# A nanobody interface with a VVA1548-family CRISPR-associated protein

Target, a VVA1548-family CRISPR-associated protein from Pseudomonadota, possibly a single domain: MTLWLVTRHAGALEWLARRGLQGGRIVPHLDPAWIQAGDRVVGTLPVQLVAAVCARGARYEHLSVMLPAELRGRELSADTLERHGARLEPYYAERIAAVRR

Starting nanobody: QVQLQESGGGLVQAGGSLRLSCAGSGRMSRIHLMAWFRQAPGKEREFVSSIYSSSGSTVYRDSVKGRFTIARDNAANAVYLQMNSLKPEDTAVYYCAAFDYLRNSLYWGQGTQVTVSS

Here is the predicted structure of the unmutated complex.
Amino acid sequence: MTLWLVTRHAGALEWLARRGLQGGRIVPHLDPAWIQAGDRVVGTLPVQLVAAVCARGARYEHLSVMLPAELRGRELSADTLERHGARLEPYYAERIAAVRR
Amino acid sequence: QVQLQESGGGLVQAGGSLRLSCAGSGRMSRIHLMAWFRQAPGKEREFVSSIYSSSGSTVYRDSVKGRFTIARDNAANAVYLQMNSLKPEDTAVYYCAAFDYLRNSLYWGQGTQVTVSS
């Protein structure tokens, strides 16, 4: 069972460490082929990657934060993330089967 | 709470076919995903294929795509793996798995041996 921290953002890593999520594998991008059953994935994945990691038996937790527009896209400190309500939210996602003709 | 029982493994020559079955019992209504994994001697268990219980969408490991087909029978609480064009590198113990993401529960079957001879 591997903990995957999908971010290169230092503030996010510090925020996660404050919550006891330190160590594990830190990657800037997740390849779903790396996932083993029972793995834990933490990050801000696009929905199709959330579905892909769930399809391989991993748990996904989203680092959720509501930022005003002027802060979006900036590297934020752990304190700034905390002040804006950063939290981990578990999600399960599945791709809906394609409609066949 | 969930029990899984695999069947259908065996010895087959390269190029042959096998169909694996996994019967589930217990609280199967809680299961979000059923999957097949395999483990060759001295290697880590690896993902083969999965199917979502609700949508029926499927995912395959690249090396088996086009050769293996996962299917489900929700009324029987079962999942199947049709394995065609088998290769010696497909030799492994194949495990059925079931996931309840709401309760963070992962269930495994006992495994069934698949051996592909050249």

Numbering is sequential along each chain. The site comprises a helical segment of the target (Ala51 to Arg56), the adjoining Gly57 to Arg59, and loops around Ala37 and from Tyr92 to Ala97. The nanobody meets it with its binding loops, CDR1 to CDR3, and with framework residues Phe37, Phe47 and Trp108.

Every structure and binding outcome here comes from computation, not experiment. Each mutant is built from and compared with the working design, the best so far, and mutations always refer to the nanobody.

## CDR2 along the target backbone

The first mutant is p.Ser54Lys + p.Ser55Asn. Ser54 only grazes target Glu94, whereas Ser55 hydrogen-bonds to Glu94 and the Arg95 backbone and packs against Glu94 and Ile96. Predicted affinity decreases sharply, and the starting design stays. No binding mode is modelled with confidence. Losing the well-connected Ser55 is a plausible cause, but the two mutations cannot be separated.

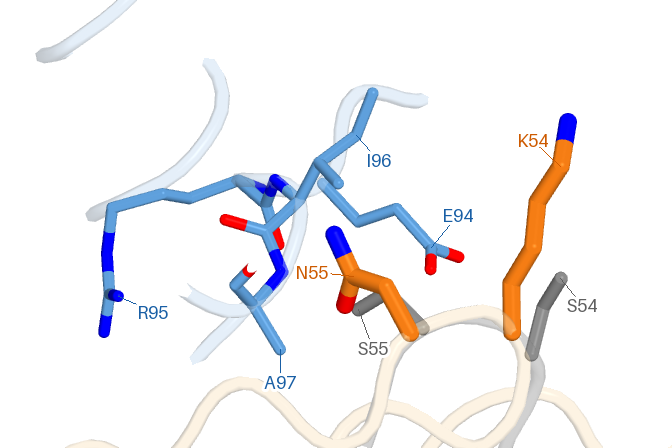
Positions 54 and 55 in p.Ser54Lys + p.Ser55Asn, overlaid on the earlier pose near target Glu94 to Ala97, with old side chains gray, new ones orange and target residues blue. Throughout, dashed lines are the polar contacts of just the one model drawn; the text goes by what most predictions agree on, which may be fewer bonds.

In p.Ser57Leu, the outgoing serine hydrogen-bonds to the backbone of target Arg95 and Ala97 and rests against Arg95. The result is a predicted loss, so serine remains. The mutant's placement is uncertain, but leucine's side chain cannot form hydrogen bonds and probably suits this exposed backbone poorly.

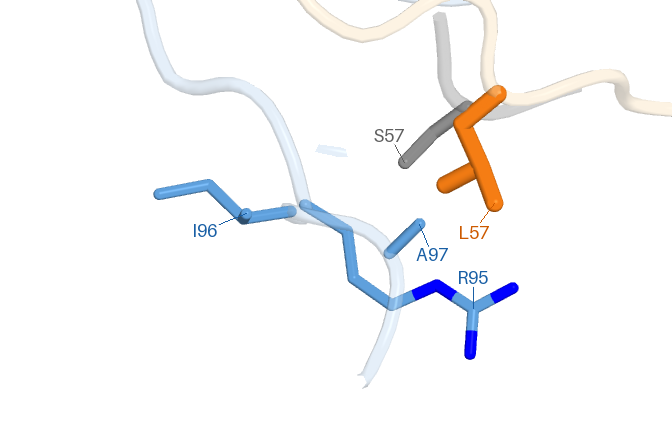
p.Ser57Leu beside target Arg95, Ile96 and Ala97.

p.Ser50Tyr replaces a serine that hydrogen-bonds to the backbone of target Ala55. A large predicted loss follows, and the mutation is dropped. No reliable complex emerges. Tyrosine keeps a hydroxyl but carries it on a bulky ring, for which there is probably no room against the helix.

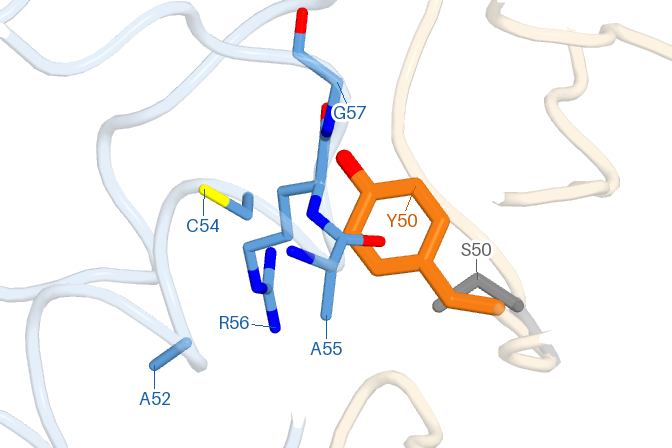
p.Ser50Tyr overlaid on the earlier pose, with target Ala52 and Cys54 to Gly57.

## CDR1 and CDR3 around Gly57 and Tyr92

p.Leu33Lys + p.Phe99Pro alters two nonpolar contacts: Leu33 lies against target Ala55, and Phe99 against Ala37 and Gly57. Predicted affinity falls steeply, leaving the working design unchanged. The model finds no dependable arrangement. Lysine may bury a charge, while proline removes an aromatic surface and constrains the loop; either could be responsible.

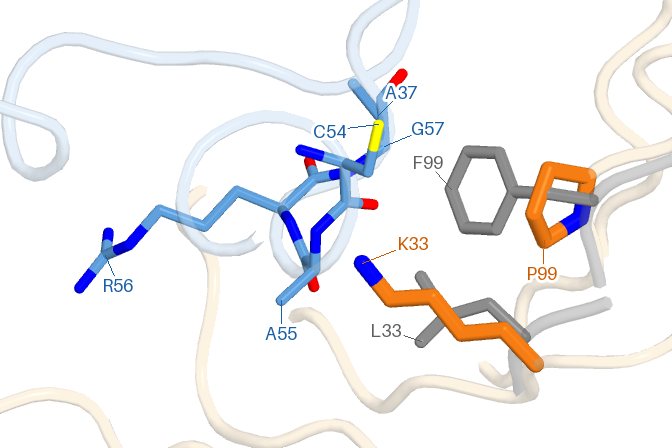
p.Leu33Lys + p.Phe99Pro overlaid on the earlier pose, with target Ala37 and Cys54 to Gly57.

In p.His32Leu + p.Tyr101Phe, both original residues touch target Tyr92, to which His32 also makes a hydrogen bond through its own backbone. Tyr101 additionally packs against Cys54 and Gly57 and hydrogen-bonds to their backbone. The pair brings a large predicted loss and is set aside. With no trustworthy binding mode, this mutant alone cannot show which change is at fault.

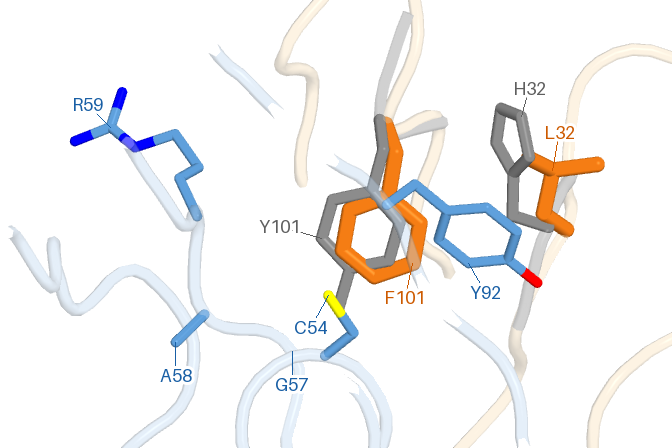
p.His32Leu + p.Tyr101Phe near target Cys54, Gly57, Ala58, Arg59 and Tyr92.

p.Tyr101Phe by itself removes only the hydroxyl from the ring that meets target Cys54, Gly57 and Tyr92. Predicted affinity increases, and this becomes the working design. Phe101 keeps the packing without the hydrogen bonds. A partly buried hydroxyl must give up water, and those bonds may not have repaid the cost. The comparison also points to Leu32 as the liability in the previous pair.

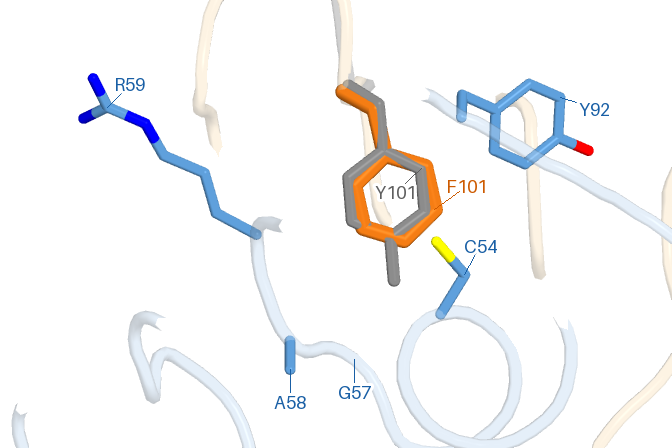
p.Tyr101Phe among target Cys54, Gly57, Ala58, Arg59 and Tyr92.

## Near the charged Glu94 and Arg59

p.Ser55Glu changes the serine that hydrogen-bonds to target Glu94 and the Arg95 backbone. The predicted loss is large, and Ser55 is retained. The complex cannot be placed reliably. Glutamate would put a negative charge beside Glu94, and it is probably too long to reproduce serine's close-range bonds.

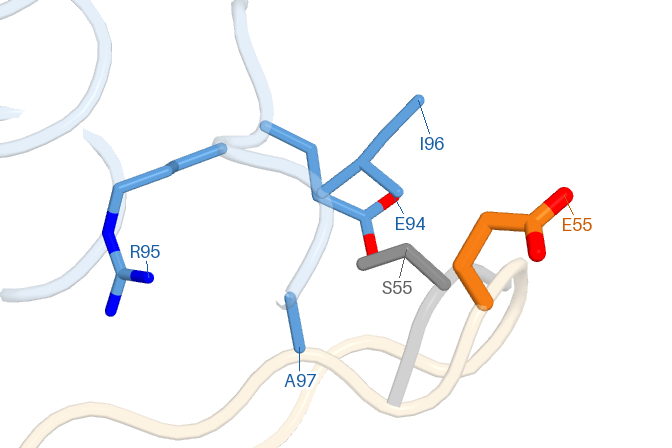
p.Ser55Glu beside target Glu94 to Ala97.

With p.Asn104Asp, the residue in question is a CDR3 asparagine resting against target Arg59. Predicted affinity is essentially unchanged, so Asn104 stays. Asp104 does form a salt bridge with Arg59, but the cost of stripping water from both charges may cancel the attraction.

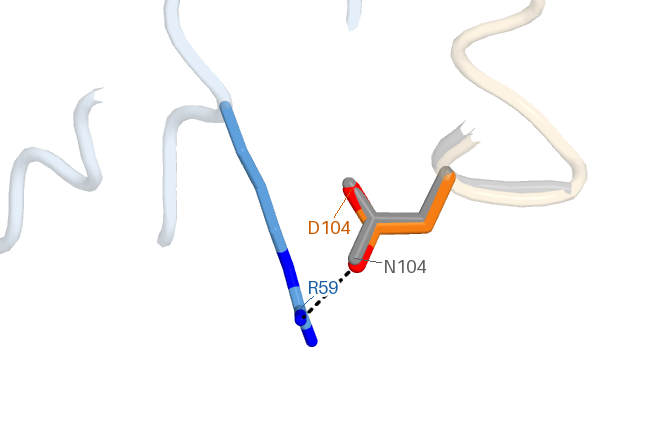
p.Asn104Asp next to target Arg59.

## Contacts with Tyr92, Ala37 and Glu94

p.His32Asn + p.Leu106Gln replaces the histidine packed against target Tyr92 and a leucine in contact with target Ala37. Together they give a predicted gain, and both enter the working design. Asn32 packs against Tyr92 and makes a backbone hydrogen bond to it, while Gln106 only brushes Ala37 and Gly38. Elsewhere, nanobody Tyr52 loses its hydrogen bonds to the target backbone at Ala55 and Ala93. The interface may have settled differently, but neither mutation can be credited alone.

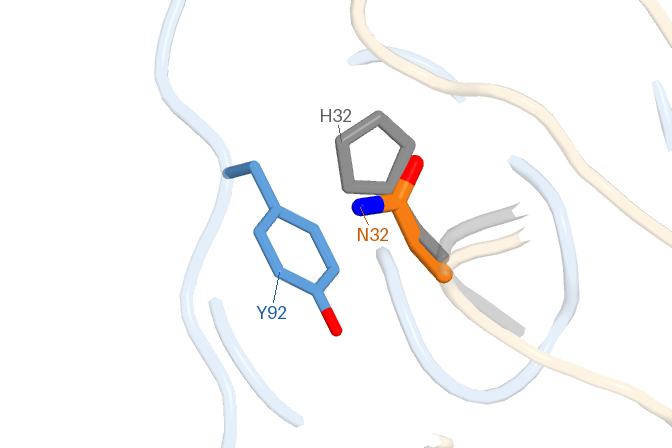
The p.His32Asn mutation beside target Tyr92.

p.Ser54Pro affects a CDR2 serine with only marginal contact to target Glu94. Predicted affinity decreases greatly, and the serine is kept. No convincing complex is obtained, and so slight a contact does not explain the result. Proline restricts backbone angles and lacks an amide hydrogen, so it may distort the turn that presents Ser55.

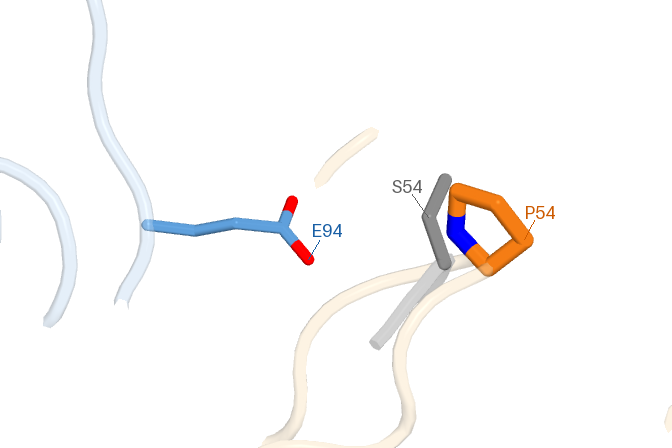
p.Ser54Pro near target Glu94.

p.Asn32Ser shortens the residue that packs against target Tyr92 and bonds to it through the backbone. This is a predicted loss, and Asn32 remains. Ser32 still touches Tyr92 but lacks the hydrogen bond, while nanobody Tyr52 regains its bonds to target Ala55 and Ala93. Since the missing bond involves the backbone, the side chain presumably acts indirectly, by positioning CDR1.

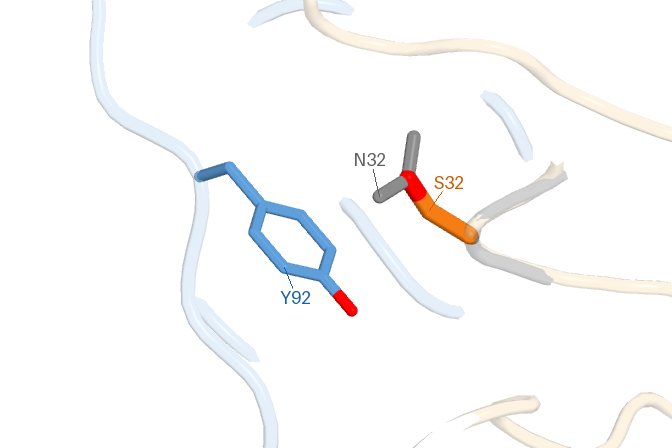
p.Asn32Ser beside target Tyr92.

## Between the helix and the Tyr92–Ala97 loop

p.Leu33Ser + p.Ser55Gln changes the leucine covering target Ala55 and the serine that bonds to target Glu94 and Arg95 and touches Ile96. Predicted affinity drops markedly, and neither mutation is adopted. The binding mode is unresolved. Serine would cover less of Ala55, and glutamine may overreach at position 55, but their shares are unknown.

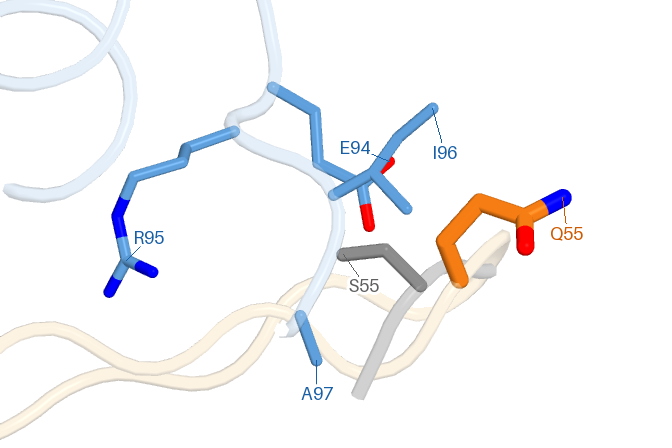
The p.Ser55Gln mutation beside target Glu94 to Ala97.

p.Tyr52Phe takes the hydroxyl from a CDR2 ring that packs against target Ala55, Tyr92 and Glu94 and hydrogen-bonds to the Ala51 backbone. A large predicted gain makes this the working design. Phe52 gives up the hydrogen bond, keeps the packing and adds contact with Cys54. As at position 101, a purely nonpolar ring probably fits more snugly and is cheaper to bury.

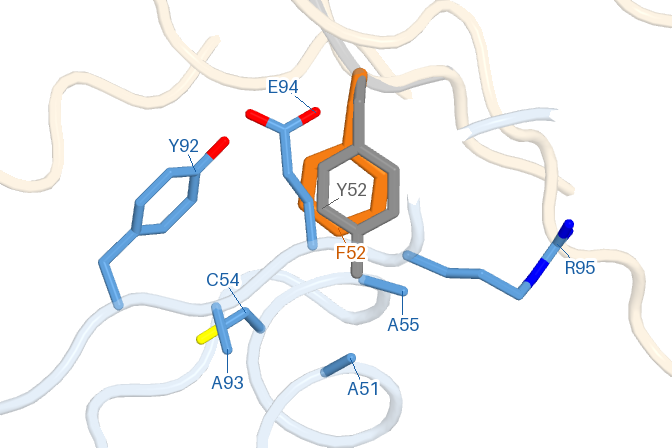
p.Tyr52Phe among target Ala51, Cys54, Ala55 and Tyr92 to Arg95.

For p.Ser57Asn, the serine being replaced now bonds to the target Arg95 backbone and touches Ala97. Predicted affinity holds about level, and Ser57 stays. Asn57 preserves the hydrogen bond and packs against Arg95, although nanobody Ser55 loses its Glu94 packing and its bond to Arg95. Set beside the leucine mutant, this suggests that position 57 needs polarity more than serine itself.

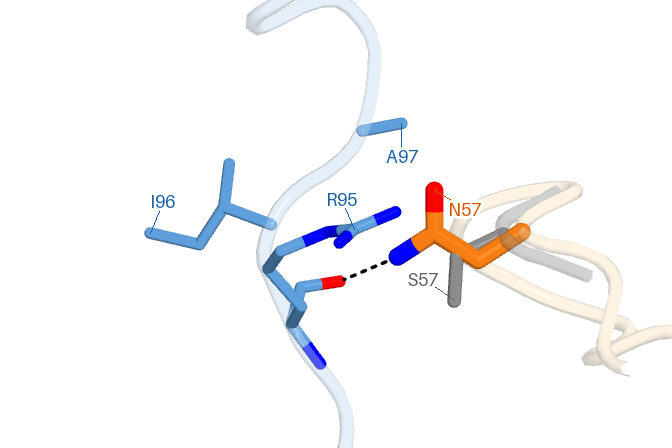
p.Ser57Asn beside target Arg95, Ile96 and Ala97.

p.Phe52Tyr + p.Ser54Leu alters the ring lying against target Cys54, Ala55, Tyr92 and Glu94, along with the serine that skims Glu94. The outcome is a large predicted loss, and the working design stands. Tyr52 bonds to the Ala51 and Ala93 backbone but loses the Cys54 contact, while Leu54 remains peripheral. The earlier single mutation at position 52 suggests that the hydroxyl accounts for much of this, though leucine may contribute.

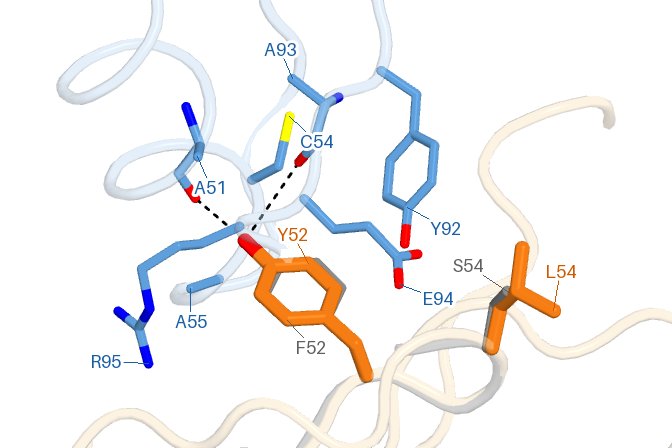
p.Phe52Tyr + p.Ser54Leu among target Ala51, Cys54, Ala55 and Tyr92 to Arg95.

## CDR3 at Arg59

p.Asn104Asp is tested in the present background, where Asn104 still leans on target Arg59. Again there is no appreciable predicted change, and asparagine is kept. Asp104 both packs against Arg59 and forms the salt bridge, which suggests that the ion pair offers little over the neutral contact.

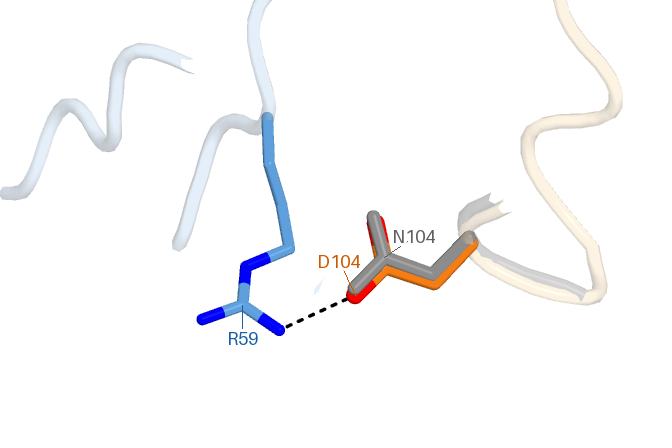
p.Asn104Asp with target Arg59.

## The interface as a whole

The best design overall is p.His32Asn + p.Tyr52Phe + p.Tyr101Phe + p.Leu106Gln. Its interface is modelled with confidence, and it shows a large predicted gain over the start.

Final nanobody: QVQLQESGGGLVQAGGSLRLSCAGSGRMSRINLMAWFRQAPGKEREFVSSIFSSSGSTVYRDSVKGRFTIARDNAANAVYLQMNSLKPEDTAVYYCAAFDFLRNSQYWGQGTQVTVSS

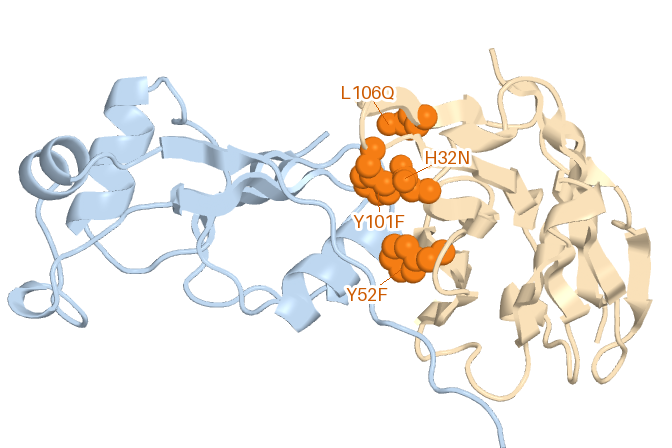
The final complex, with the target pale blue, the nanobody pale orange and side chains that differ from the start as orange spheres.

The predictions favor nonpolar rings against target Cys54 and Tyr92: phenylalanine is preferred to tyrosine at nanobody positions 52 and 101, even at the cost of hydrogen bonds. Leu33 and Phe99 extend this nonpolar surface over target Ala55, Ala37 and Gly57, though they were changed only in pairs. The framework contacts with target Ala37 and Arg56 persist but are untested.

Along the target backbone at Ala55 and Glu94 to Ala97, the predictions favor small polar side chains: serine at nanobody positions 50 and 55, and serine or asparagine at 57. At position 32, beside target Tyr92, asparagine does better than serine, and leucine appears unsuitable. Gln106 accompanies a predicted gain, but its own contribution is unknown.

The models argue against a bulky ring at nanobody position 50, proline at 54, an acidic side chain at 55 and leucine at 57. A salt bridge from position 104 to target Arg59 is tolerated but brings no predicted benefit.